User: Which surface of the target, a DUF3225 domain-containing protein from Paracoccaceae, does this minibinder cover?

Target: MDGFDADAVAAEIGAAFEAYERALGANDIEALAGFFWDDPRSTRLGPEGGFYGHAQITAFRRARDVSDTARELFETRIVALTPDLGTATTEYRRLASGRRGAQSQVWMRRPEGWRIVSAHVSLQP

Starting binder: QRLLTPEEAARYREIYRQNAQEIFGFVPENYRDDGERRQRIFEIMAKKPDDWTAEEIAILAEVIEAFLAHRRRQQ

In silico complex, binder last:
Amino acid sequence: MDGFDADAVAAEIGAAFEAYERALGANDIEALAGFFWDDPRSTRLGPEGGFYGHAQITAFRRARDVSDTARELFETRIVALTPDLGTATTEYRRLASGRRGAQSQVWMRRPEGWRIVSAHVSLQP
Amino acid sequence: QRLLTPEEAARYREIYRQNAQEIFGFVPENYRDDGERRQRIFEIMAKKPDDWTAEEIAILAEVIEAFLAHRRRQQ
């Protein structure tokens, strides 16, 4: 743990996070699914329910109503915990409805690149 | 399992496209006691509707019909 370049790792996670946010804004289903760890243990929890494993998460992305998913982010924080593990957290506001929420993601370096292994999204009424 | 005509398959794909979020949301509870079938349904739904095989659209047709019957009962 000690002796790794935490700033460099956080920059890598940040770049992956920004690419994920661009895919989300474009509703690029293949890209969005590709950011999640392709493993039955991956999770995405949110106001739509809990989705477990890559197939459920991909099906959710494809079925999702995106009429109110465009959002602005604030208080984004990238924390590198090990050379291969970190978190990305942010607060957000949906542009169409004005509803506020928050998001936590756990990112892991995999042989295929950085992947989200678990995510939780909240959305206020 | 009855074979679908090309016209029936096209109709089910279109019903799914128009109702995707609701049909997707219907699956967890409607198949809660059949995890293997539920997982197979999600694997099909992870694909674009245009990429479904004949077998896959026949499976989804049963899900779509169950959803439509359920929706009628809610109205």

Reply: It covers the target helix running through A55, Q56, T58, A59, R62 and A63, along with the neighbouring loop and strand. All structures and binding outcomes here are computed predictions, with no experimental measurement behind them.

User: The first round swaps F to N at position 42, in the binder's second helix, where the ring rests on target Q56. What happens?

Reply: The swap is predicted to be severely damaging. No reliable pose emerges, perhaps because a small polar amide cannot replace the ring's broad packing surface.

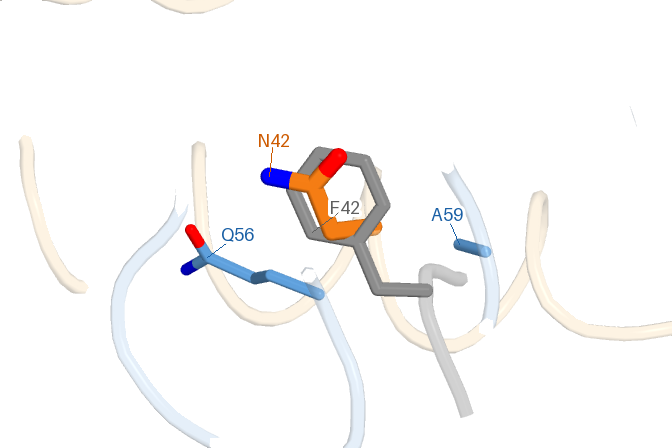
F to N at position 42 near target Q56 and A59, with old side chains gray, new ones orange and target residues blue. Each close-up shows one of several predicted models, with close polar atoms joined by dashes; the text follows the consensus of the predictions, so the two can differ.

User: What about A to Y at position 20, Q to H at 21 and Q to H at 39? In the first helix, A20 and Q21 meet target A63, and Q21 also hydrogen-bonds to target D65. Q39 grazes target A55 and Q56.

Reply: Together they are predicted to weaken binding greatly, leaving placement uncertain. Tyrosine may crowd target A63, but no swap is tested alone.

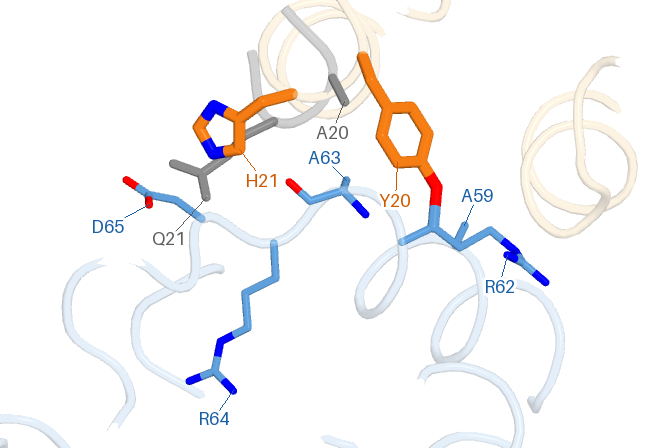
A to Y at position 20 and Q to H at 21, near target A63 and D65.

User: And E to D at position 62, in the binder's third helix, with no lasting target contact?

Reply: That is predicted to be advantageous and becomes the running best. The shorter acid makes no lasting contact either, so the interface offers no explanation.

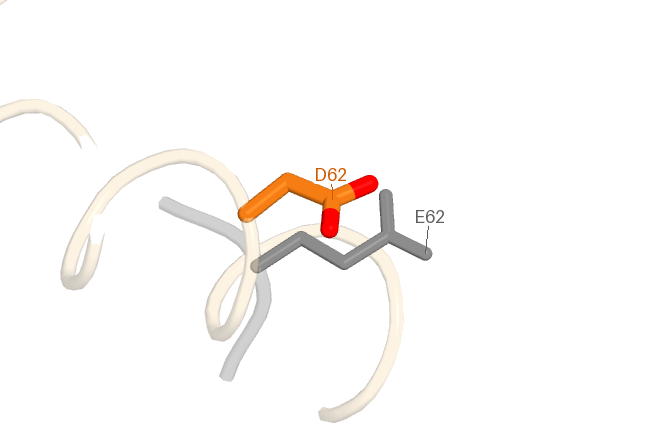
E to D at position 62, with no target residue close enough to draw.

User: Next come A to L at position 46, K to L at 47 and K to R at 48. Binder A46 sits against target A55, T58 and A59, its backbone hydrogen-bonded to R62. Both loop lysines brush target R62, and K48 also target E30.

Reply: Binding is predicted to weaken sharply, with no dependable pose. Leucine may be too bulky at 46, though the loop swaps could contribute.

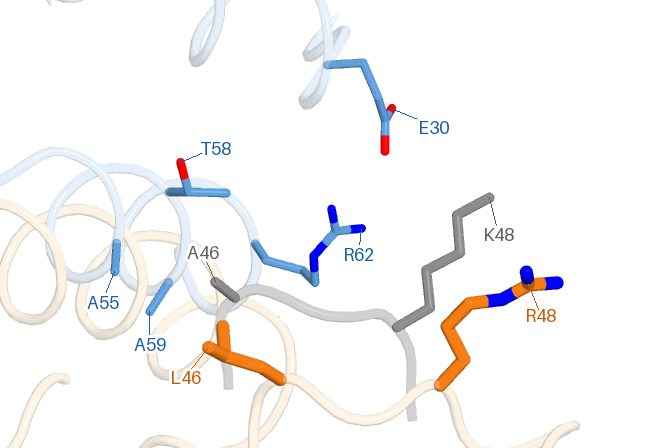
A to L at position 46 and K to R at 48, overlaid on the earlier pose near target E30, A59 and R62.

User: How about M to E at position 45, A to N at 46 and K to W at 48? Binder M45 lightly touches target A59 and R62; the others sit as before.

Reply: This set is predicted to be very damaging, and the binder cannot be placed reliably. Position 46 grows again, but its share is unknown.

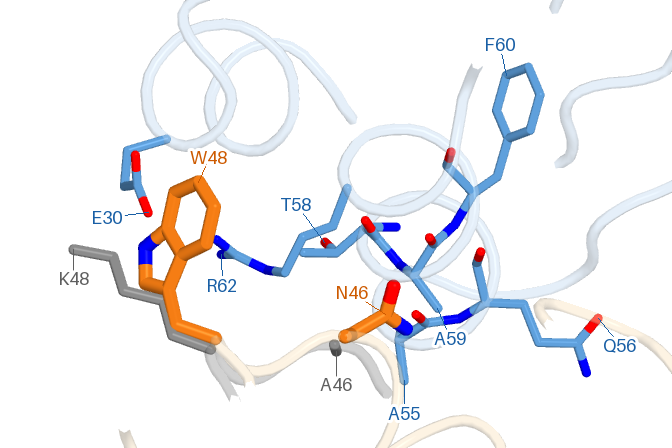
A to N at position 46 and K to W at 48, overlaid on the earlier pose near target E30, A59 and R62.

User: What does A to Q at position 46 do alone, replacing the methyl against the target helix?

Reply: It is predicted to weaken binding drastically. No trustworthy pose remains, suggesting that glutamine cannot fit where the helices approach so closely.

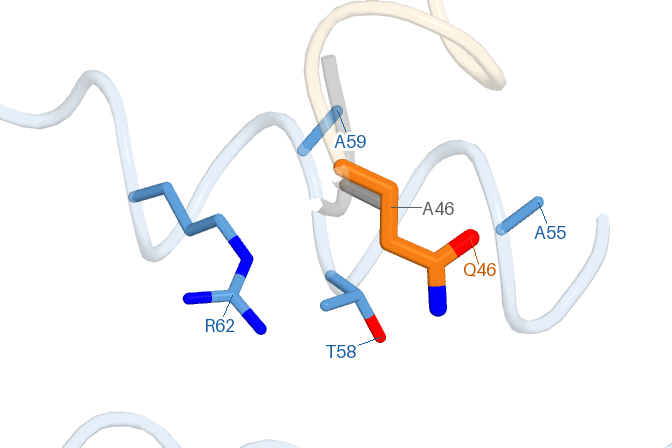
A to Q at position 46, beside target A55, T58, A59 and R62.

User: Suppose we combine Q to E at position 21, F to D at 24 and A to M at 46? Binder Q21 holds target D65, F24 lies against target F51, A59, F60 and A63, and A46 meets the helix.

Reply: Heavy damage is predicted, without a settled pose. Charge repulsion at target D65, an acid on a nonpolar patch and crowding at 46 are all plausible causes.

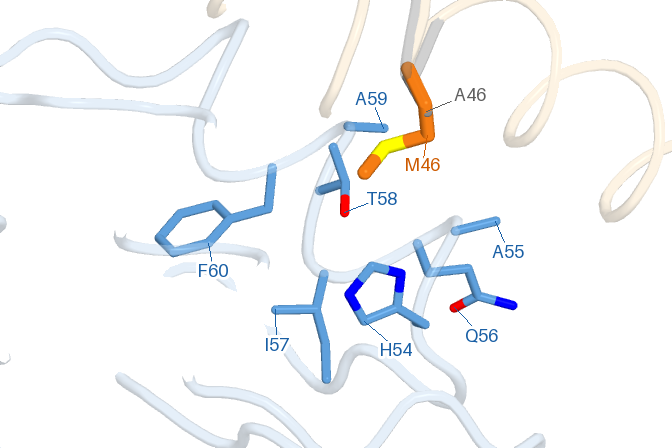
A to M at position 46, overlaid on the earlier pose near target A55, T58 and A59.

User: And just Q to N at position 21, where glutamine packs against target D65 and hydrogen-bonds to its backbone?

Reply: The swap is predicted to weaken binding. Asparagine bonds to the backbone of target A63 instead, probably being too short to keep hold of D65.

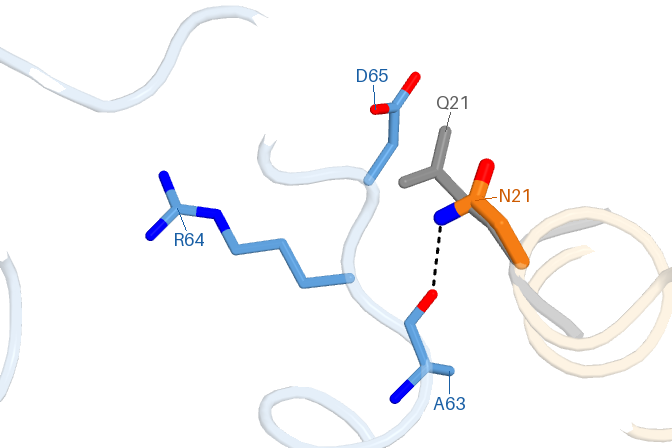
Q to N at position 21, near target A63, R64 and D65.

User: How does A to I at position 46 fare, facing target A55, T58 and A59?

Reply: It is predicted to be highly damaging, with no credible placement. Isoleucine is nonpolar, so size looks like the problem it shares with glutamine.

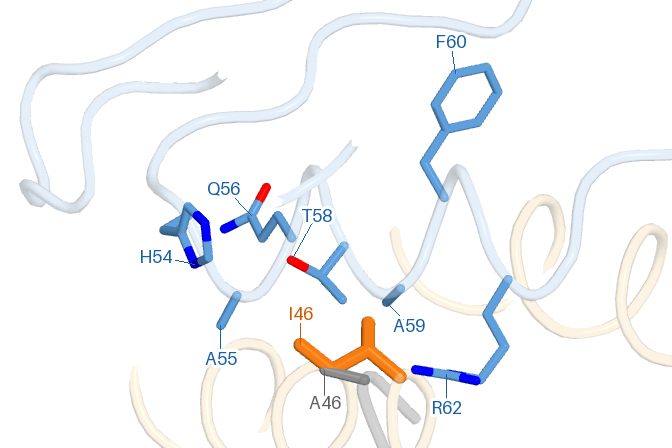
A to I at position 46, overlaid on the earlier pose near target A55, T58 and A59.

User: What of F to V at position 24, where the ring touches target F51, A59, F60 and A63?

Reply: This is predicted to strengthen binding greatly, giving a new running best. Valine gives up F60 but keeps the rest. Binder Q21 now reaches target R64, and binder F42 reaches target F51 and A59, so the smaller side chain may let both helices settle closer.

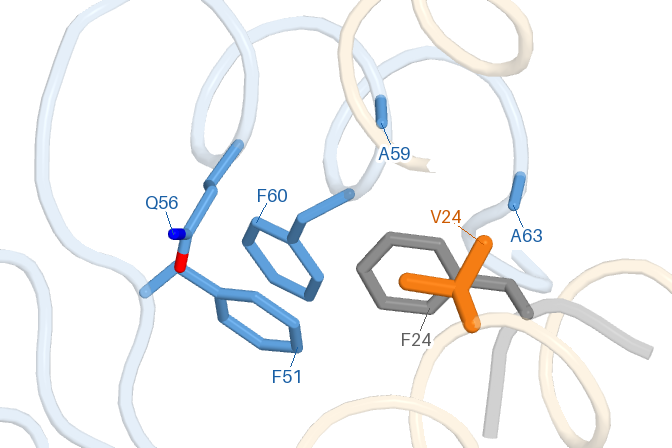
F to V at position 24, near target F51, A59, F60 and A63.

User: The next round has A to D at position 20, G to D at 25 and P to A at 28, all in the first helix. Only A20 has a steady contact, with target A63.

Reply: Binding is predicted to weaken substantially. The pose changes: binder D20 meets target A55, while binder D25 grazes target R62 and A28 packs against it. An acid may suit the spot beside target A63 poorly, though the swaps cannot be separated.

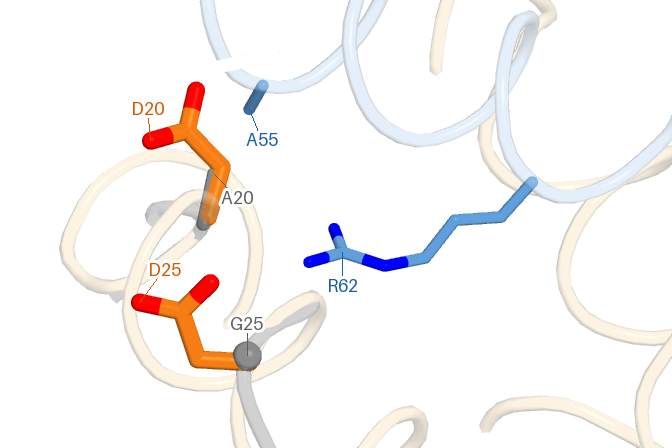
A to D at position 20 and G to D at 25 near target A55 and R62, with the old binder overlaid on the new pose.

User: And Q to K at position 21, Q to N at 39 and E to D at 65? Binder Q21 engages target A63, R64 and D65, Q39 now hydrogen-bonds to target Q56, and binder E65 has no stable contact.

Reply: The combination is predicted to be strongly damaging. Binder K21 only skims target A63 and D65, N39 only skims target Q56, and position 65 stays uninvolved. The lost hydrogen bonds are a likely cause.

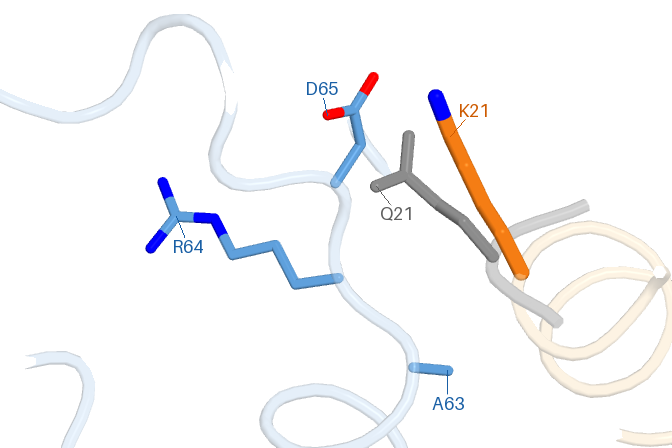
Q to K at position 21, near target A63, R64 and D65.

User: What about P to K at position 28 alone, where proline has no consistent target contact?

Reply: It is predicted to be tolerated, with essentially no change, so the running best stays. Lysine lies along target G49, G50 and F51, hydrogen-bonding to G50's backbone. However, binder Q21 loses target A63 and R64, and V24 loses target A59, which may cancel the gain.

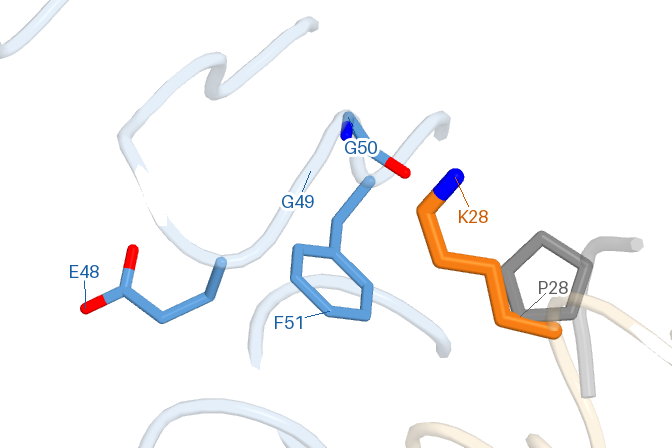
P to K at position 28, beside target G49, G50 and F51.

User: And E to A at position 43, a second-helix residue that just brushes target A55?

Reply: The prediction is much weaker binding. Alanine still brushes A55, but binder Q39 loses its hydrogen bond to target Q56. The glutamate may help position Q39, one turn away.

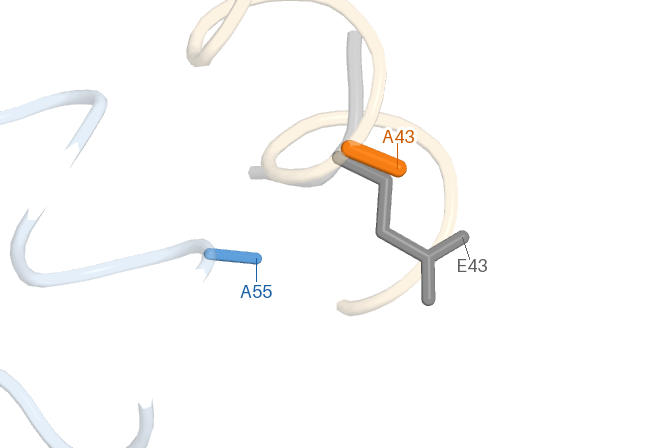
E to A at position 43, near target A55.

User: How about G to S at position 25, which has no regular target partner?

Reply: That is predicted to be damaging. Serine gains a hydrogen bond to the backbone of target E48, so the contacts do not explain the decline.

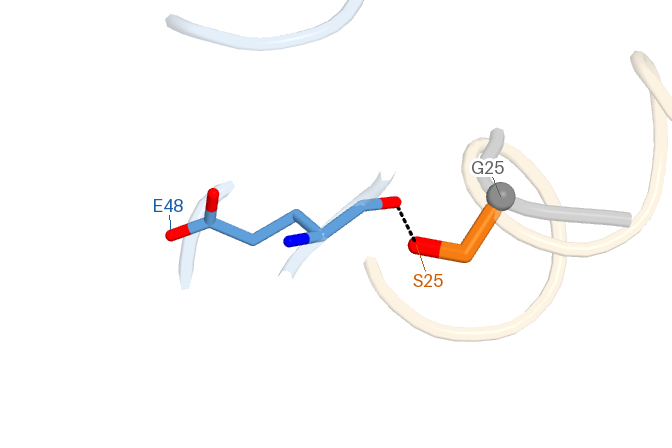
G to S at position 25, near target E48.

User: What does A to L at position 46 do by itself, with alanine still against target A55, T58 and A59?

Reply: It is predicted to weaken binding severely. No convincing pose forms, matching glutamine and isoleucine and again implying too little room.

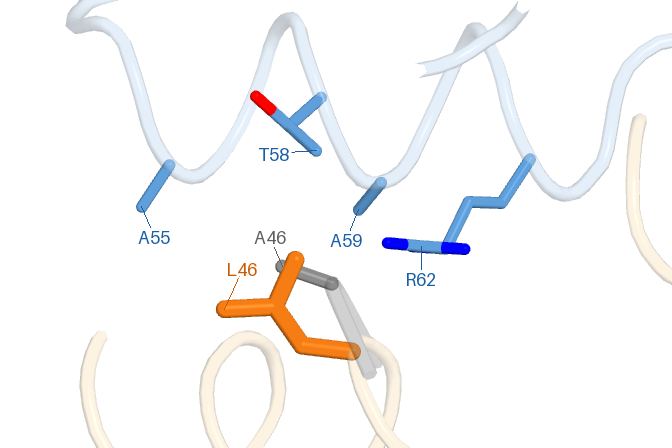
A to L at position 46, beside target A55, T58, A59 and R62.

User: And P to K at position 28, W to R at 52 and E to D at 56? None of these binder residues touches the target steadily.

Reply: Together they are predicted to strengthen binding and become the running best. Binder K28 bonds to target G50's backbone and packs against F51. Binder R52 sits near the like-charged target R62, and D56 makes no steady contact. The backbone of binder K47 now bonds to target R62, and K48 meets target E30, while Q21 and V24 lose the same contacts as with K28 alone. Since K28 alone is neutral, the other swaps probably contribute, perhaps by shifting the loop.

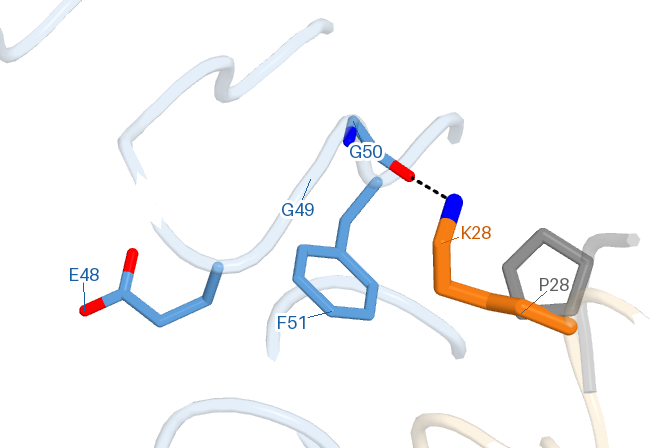
P to K at position 28, next to target G50 and F51.

User: Which design is best overall, and what does this target want?

Reply: That last one, predicted to bind far better than the start. It carries V24, K28, R52, D56 and D62.

Final binder: QRLLTPEEAARYREIYRQNAQEIVGFVKENYRDDGERRQRIFEIMAKKPDDRTAEDIAILADVIEAFLAHRRRQQ

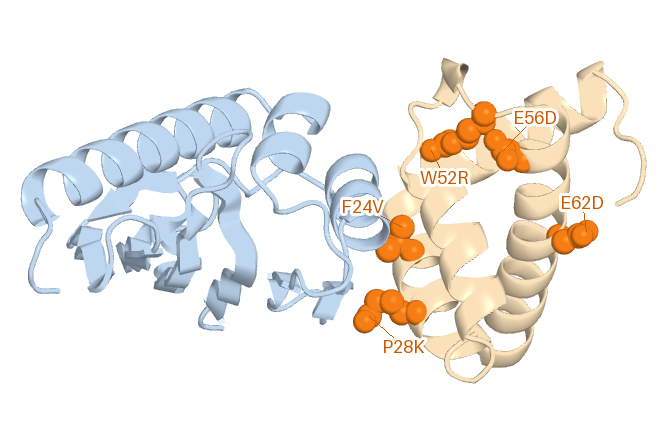
The final complex, target pale blue and binder pale orange, with changed side chains as orange spheres.

The predictions favor close packing against the target helix. On the binder, that means tiny alanine at 46, compact nonpolar valine at 24 and phenylalanine at 42, with glutamine at 21 to reach target D65's backbone. Alanine at 20 rests on target A63, though it is never swapped alone. Lysine at 28 and the loop at 47 and 48 add edge contacts, without a separately demonstrated benefit. The predictions also favor keeping G25 and E43, and avoiding bulk at 46, a small polar residue at 42 or a shorter amide at 21.